# Substitutions in a nanobody against a plasmid stabilization system protein

The target was a plasmid stabilization system protein from Bacteroidota.

Target sequence: MPYTVLYHINAKSDITSAKLWYKDKLLSLEKRFVISIRKTINQITTNPLAFEVKYRDTRIAFTPTFPYGIHYHFNSKTNTITILALLHTSLAPNY

Starting nanobody, numbered sequentially along the chain: QVKLEESGGGLVQAGRSLRLSCAASEHLSSMNVLGWFRQAPGKERESVAVIIVSTSDTSYADSVKGRFTISRDNAKKTLYLQMNSLKPEDTAVYYCAALPKNRPFKLSWGQGTQVTVSS

Computed backbone of the complex, before any changes:
């Protein structure tokens, strides 16, 4: 992986909370949810510039299959990607 | 909000089969997940079978694997549960449920249909 990837504590909490909900309510769907997250993270780490800035230097990559956006920063001077949050698309800010 | 209406329940002898239907008021493509749940007397409601709408991937409770099949007909806006080799332990009220794409963590529910399996 050519970039440093950091996770904000809010992003870790978001992912954990969503995963637990799927595990508790919907029969093993937490595994499919995790795959969707990993696929989207891989897209970000393959090309962190592929997704447009949506607000305040923040870019959003939308997950397949599940209705979430991964909010992140990319610092090209340090080659660092910071994963800031996972938000349901129905809760996305209107910028 | 999607409305869900189950049908096809009834009294059936053990070892026999039954098919449940769930009619939805909206196209199924507006849902993220569809599923069947059941509640036996004195027990909590439990997941039986789920399907991810975009991929058609399914998952089943261990107690029904190999006997129950979830499926759907998009043109008819209908979800199905084929229940084979029924056991008295399958006796419950069966509920259709949907997770809409546009609502986080909030299932929409049908009214339920009774399935009773006699020995």
């Amino acid at each position: 992986m050519p970039y440093t990837v950091l996770y904000h504590i809010n992003a870790k909490s978001d992912i954990t909370s969503a995963k637990l909900w799927y595990k508790d309510k919907l029969l093993s769907l937490e595994k499919r949810f995790v795959i969707s997250i990993r696929k989207t993270i891989n897209q970000i780490t393959t090309n962190p510039l592929a997704f447009e800035v949506k607000y305040r230097d923040t870019r959003i990559a939308f997950t397949p299959t599940f209705p979430y956006g991964i909010h992140y920063h990319f610092n090209s001077k340090t080659n660092t990607i910071t994963i800031l949050a996972l938000l349901h698309t129905s809760l996305a800010p209107n910028y | 909000q999607v409305k869900l209406e189950e049908s096809g329940g009834g009294l059936v002898q053990a070892g026999r089969s039954l098919r449940l239907s769930c009619a939805a008021s909206e196209h199924l493509s507006s849902m993220n997940v569809l599923g069947w749940f059941r509640q036996a007397p004195g027990k909590e409601r439990e997941s039986v079978a789920v399907i991810i709408v975009s991929t058609s991937d399914t998952s089943y409770a261990d107690s029904v694997k190999g006997r129950f099949t979830i499926s759907r007909d998009n043109a008819k806006k209908t979800l199905y549960l084929q229940m084979n080799s029924l056991k008295p332990e399958d006796t419950a009220v069966y509920y259709c449920a949907a997770l809409p794409k546009n609502r986080p963590f909030k299932l929409s529910w049908g009214q339920g249909t009774q399935v009773t399996v006699s020995s």

All structures and changes in binding were predicted by computation, and none was checked by measurement.

## S54E + D57W

S54E + D57W underperformed the starting design in silico. Binder D57, in CDR2, had formed a salt bridge with target R32, while binder S54 had only grazed target T65. Tryptophan could not keep that charge pair, but the variant's placement was too uncertain to assign a cause.

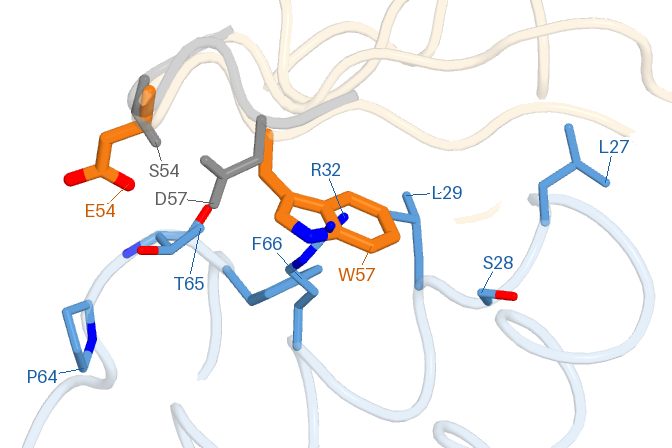
D57W and S54E overlaid on the earlier pose, with old side chains gray, new ones orange, and target residues including R32 and T65 blue. The close-ups each come from a single predicted structure, whose polar contacts are dashed; the text counts only contacts that most of the models share.

## N32M + I52E + T58Y + F105K

By the score, N32M + I52E + T58Y + F105K was inferior to the start. Binder I52 had rested against target L29, and binder F105 against target A18, W21 and Y68. Charges probably suited these nonpolar surfaces poorly, although no reliable complex emerged to show it.

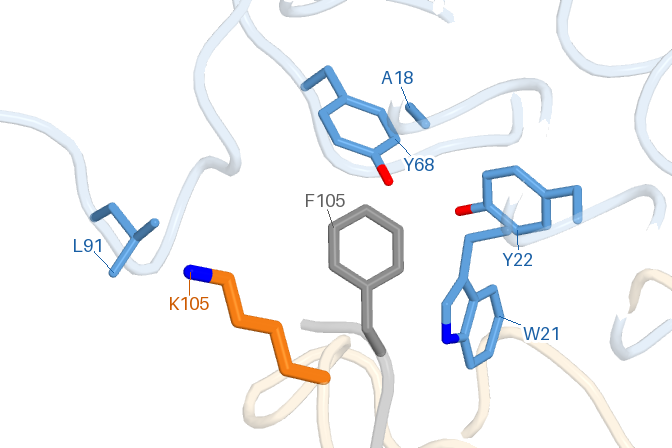
F105K overlaid on the earlier pose, near target A18, W21 and Y68.

## S54G + P104N + F105I + K106Y

S54G + P104N + F105I + K106Y also underperformed the start in silico. CDR3 lost both the proline that had met target H88 and the aromatic ring beside target W21. Either loss may have mattered, but the new contacts could not be modelled dependably.

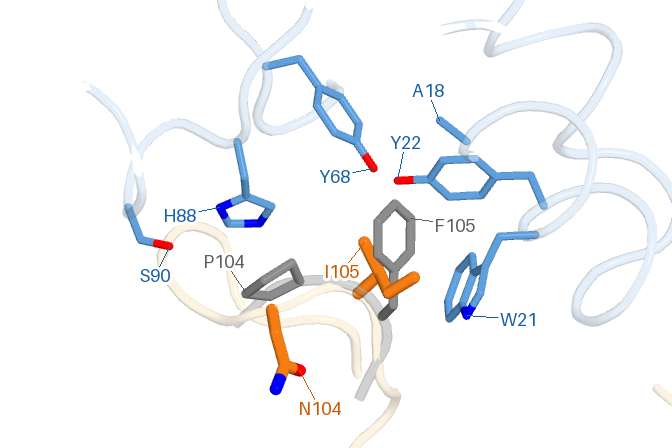
F105I and P104N with target W21, Y68 and H88.

## N102D + P104G

The variant N102D + P104G scored as inferior to the start. Binder N102 had lightly touched target H88 and S90. Replacing the nearby proline with glycine may have loosened CDR3, though the binding geometry remained unresolved.

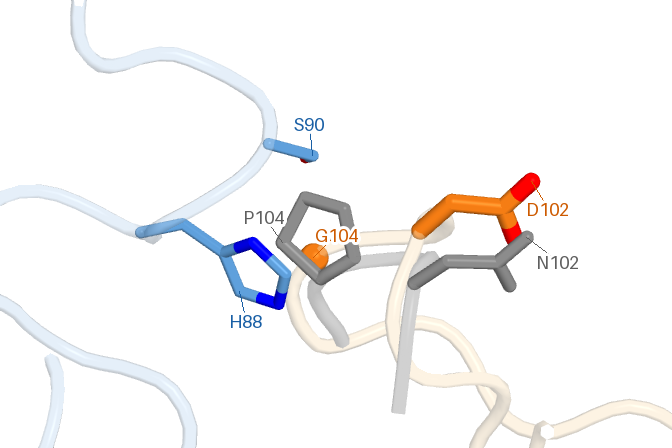
P104G and N102D beside target H88 and S90.

## N32F + D57W

N32F + D57W outperformed the start in silico and became the best design so far. In CDR1, binder N32 had hydrogen-bonded to the backbone of target T65, whereas F32 lay against target Y22, F66 and P67. Binder W57 traded the salt bridge for packing across target S28, L29 and R32, and binder T58 lost its backbone hydrogen bond to that arginine.

Since D57W had also appeared in an inferior variant, covering the nonpolar patch with phenylalanine was a plausible source of the gain. Neither substitution was tested alone, however.

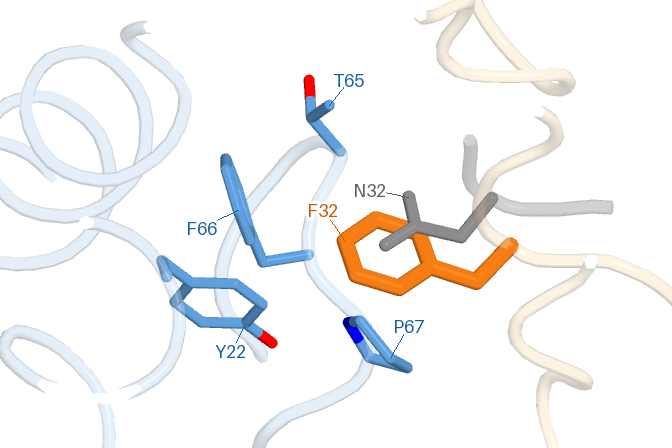
N32F among target Y22, F66 and P67.

## V50L + S54D + S59T + L99F

V50L + S54D + S59T + L99F was far inferior by the score to the best design so far. Binder V50 had contacted target L26 and L27, binder S59 the backbone of target L27, and binder L99 target W21. Enlarging all three may have crowded the interface, but there was no trustworthy structure to inspect.

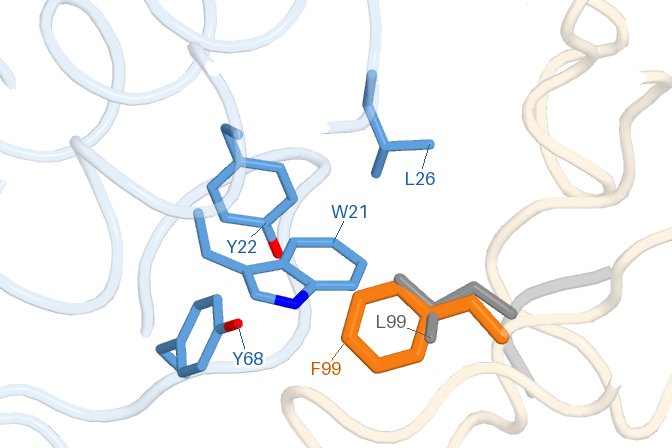
L99F near target W21, Y22 and L26.

## I52N + T55Y

In silico, I52N + T55Y greatly underperformed the best design so far. Binder I52 had leaned on target L29 and T65, while binder T55 had scarcely reached the latter. The new arrangement was uncertain, leaving a polar amide beside leucine and the bulk of tyrosine as possible causes.

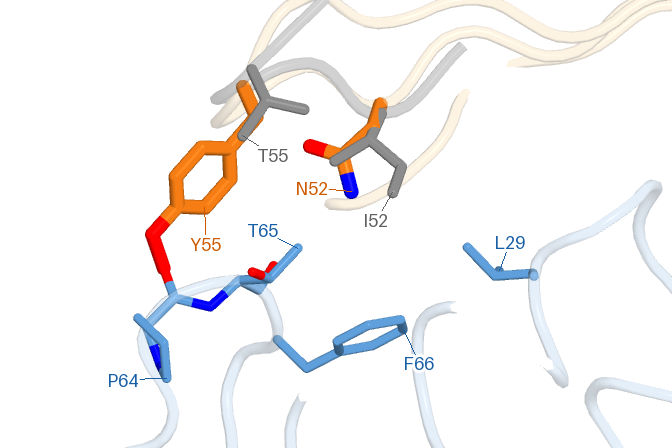
T55Y and I52N with target L29 and T65.

## F32Y + R103Y

F32Y + R103Y scored as far inferior to the best design so far. Tyrosine added a hydroxyl where binder F32 had met target Y22, F66 and P67, and burying it may have been costly. Binder R103 had only brushed target H88, but without a credible complex its replacement could not be ruled out as the cause.

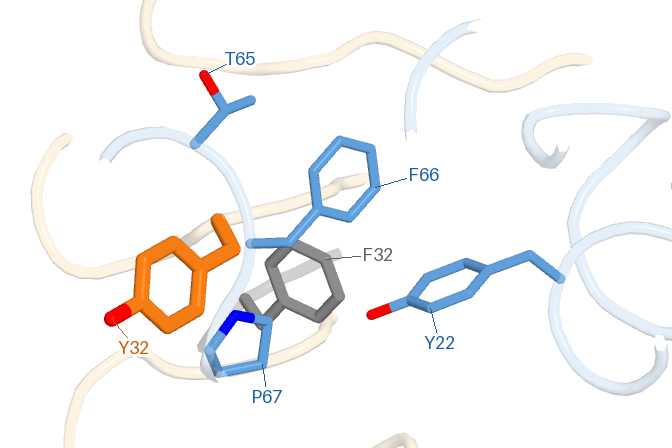
F32Y beside target Y22, F66 and P67.

## I52V + S54T

I52V + S54T scored about level with the best design so far and was not kept. The shorter V52 drew back from target L29 and T65, binder T54 stayed peripheral, and binder F32 gained contact with target T65. A smaller side chain at position 52 seemed tolerable when it remained nonpolar and beta-branched.

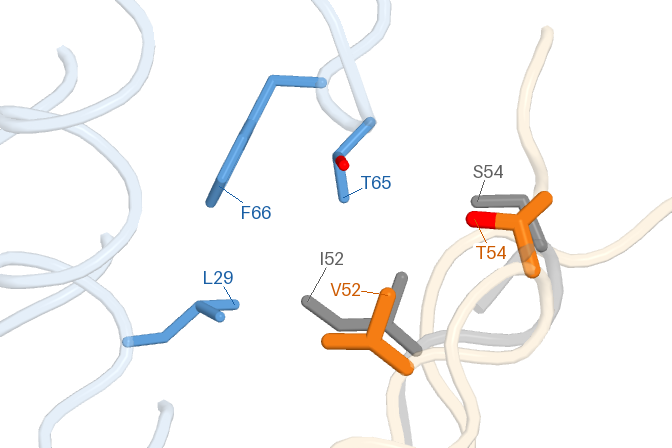
I52V and S54T near target L29, T65 and F66.

## F32L + W57Y

F32L + W57Y roughly matched the best design so far in silico and was not carried forward. Binder L32 still covered target F66 and P67 but missed Y22, while binder Y57 retained target L29 and R32. Binder V33 and V50 regained contact with target L29, perhaps offsetting the smaller side chains.

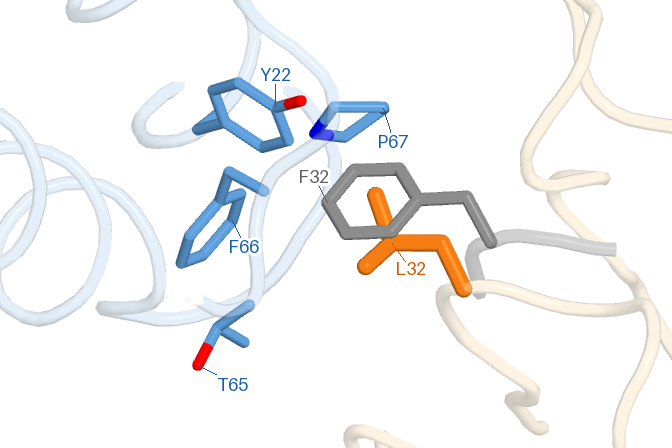
F32L with target Y22, F66 and P67.

## T55S + W57R

T55S + W57R underperformed the best design so far by a wide computed margin. Binder W57 had spread over target S28, L29 and R32, and an arginine there may have been repelled by R32. The variant could not be placed reliably, and the effect of T55S was not separated.

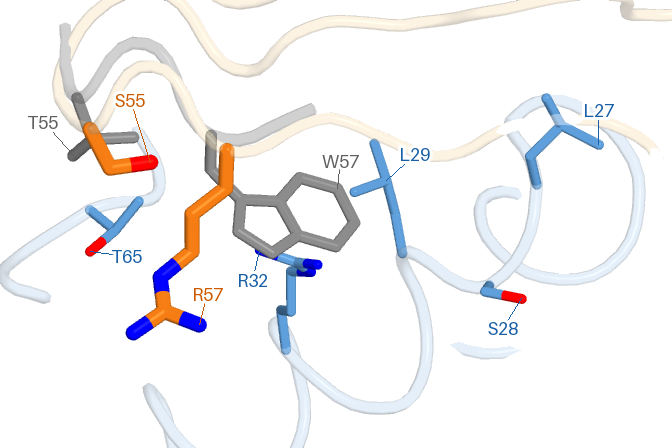
W57R and T55S near target L29, R32 and T65.

## L99V + R103P

By the score, L99V + R103P was far inferior to the best design so far. Valine may have been too short to preserve binder L99's contact with target W21, and proline may have distorted CDR3. No dependable model distinguished these explanations.

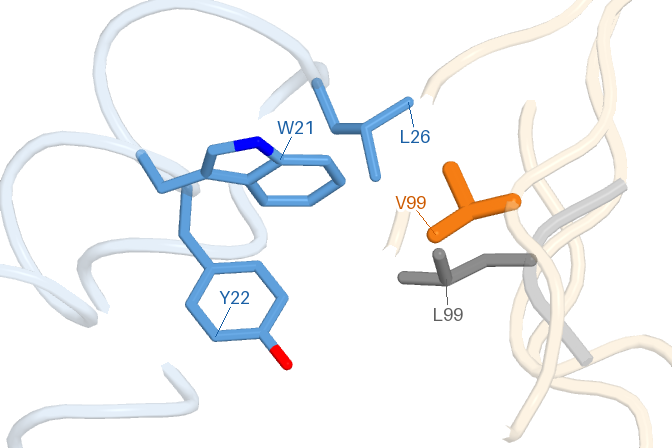
L99V beside target W21, Y22 and L26.

## S54E + N102D

S54E + N102D was superior by the score and joined N32F + D57W in the best design so far. Binder D102 gained a backbone hydrogen bond to target S90, while binder E54, like the serine before it, only skimmed target T65. Both substitutions had appeared in inferior variants, suggesting that the accompanying residues mattered.

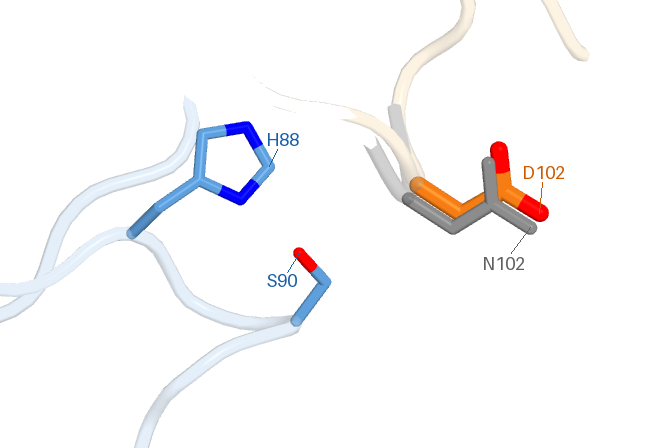
N102D with target H88 and S90.

## K101A + P104G

K101A + P104G underperformed the new best design so far in silico. Binder A101 preserved the backbone hydrogen bond to target H88, but binder G104 gave up most of proline's contact with target H88 and L91. Binder F105 also exchanged target Y68 for Y22. Poorer seating of CDR3 was a likely explanation.

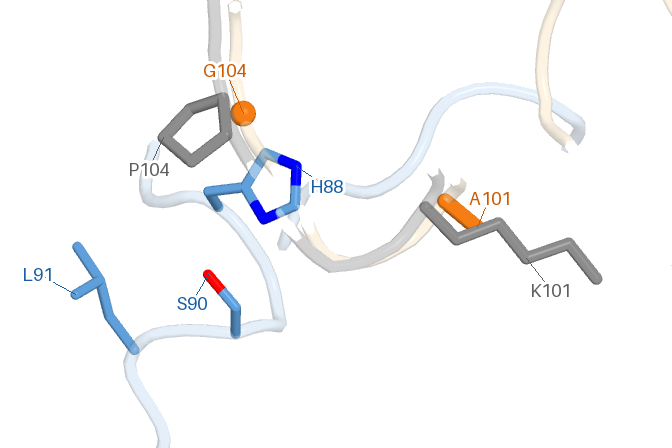
K101A and P104G near target H88, S90 and L91.

## T55K + K101A + P104G + F105Y

T55K + K101A + P104G + F105Y outperformed the best design so far in silico, and all four substitutions were kept. Binder Y105 lost phenylalanine's contact with target A18 but nestled among W21, Y68, H88 and L91, hydrogen-bonding to Y68. Binder A101 no longer bonded to target H88, whereas binder G104 made backbone hydrogen bonds to target H88 and S90.

Because K101A + P104G alone had been inferior, the reversal depended on T55K, F105Y or both. The tyrosine was the likelier contributor, as binder K55 hardly reached target T65.

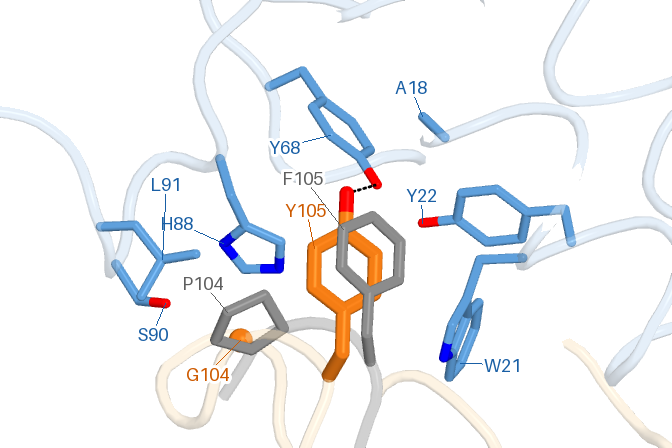
F105Y and P104G among target W21, Y68, H88 and S90.

## F32W + S59H

Against the updated best design so far, F32W + S59H scored as far inferior. Binder S59 had hydrogen-bonded to target S28 between L27 and L29, a space perhaps too tight for histidine. Tryptophan may likewise have overfilled the site at target Y22, F66 and P67, although the new contacts were indeterminate.

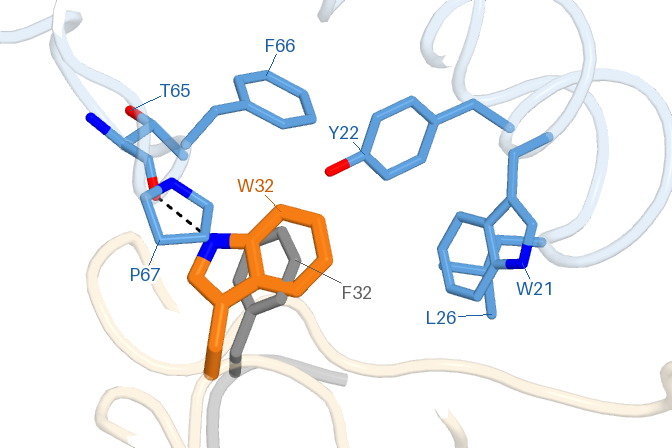
F32W near target Y22, F66 and P67.

## I52L + G104Y

I52L + G104Y greatly underperformed the best design so far in silico. Binder L52 kept target L29 and F66 but exchanged L26 for T65. Binder Y104 lay against target H88 without glycine's backbone hydrogen bonds, and binder Y105 lost contact with that histidine. Binder S59 also lost a hydrogen bond to target S28. These losses plausibly explained the drop, though neither substitution was isolated.

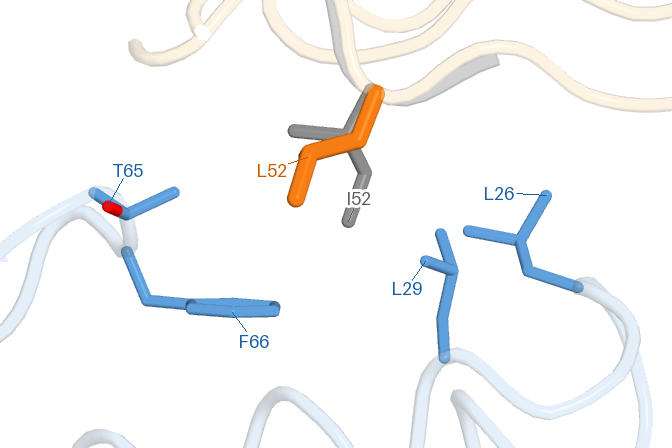
I52L with target L26, L29, T65 and F66.

## The final design

The best design overall carried N32F + S54E + T55K + D57W + K101A + N102D + P104G + F105Y and was far superior to the start by the score. Its interface was predicted with confidence and included a hydrogen bond from binder E54 to target T65.

Final sequence: QVKLEESGGGLVQAGRSLRLSCAASEHLSSMFVLGWFRQAPGKERESVAVIIVEKSWTSYADSVKGRFTISRDNAKKTLYLQMNSLKPEDTAVYYCAALPADRGYKLSWGQGTQVTVSS

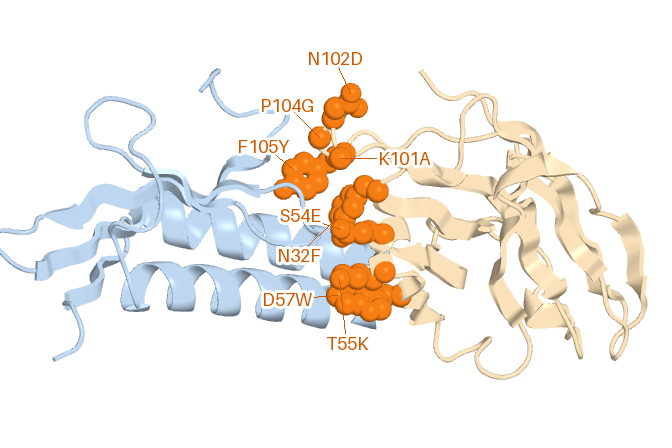
The whole final complex, with the target pale blue, the binder pale orange and substituted side chains as orange spheres.

## What the predictions favored

The predictions favored a hydrophobic residue at binder position 32, against target Y22, F66 and P67, and an aromatic one at 57, against target R32. Phenylalanine with tryptophan served, and leucine with tyrosine did about as well. At binder position 52, isoleucine or valine suited the surface around target L29, while the small S59 supplied hydrogen bonds to target S28.

In CDR3, the favored arrangement kept L99 and L107 on target W21 and paired G104 with Y105 to engage target Y68, H88 and S90. Acidic residues at binder positions 54 and 102 helped when introduced together.

The features to avoid, all inferred from combined substitutions, were tyrosine or tryptophan at binder position 32, polar residues at 52, arginine at 57, larger residues at 59, replacement of L99, a bulky ring at 104 and loss of the aromatic ring at 105. Glycine at 104 was disfavored in the variants that retained F105.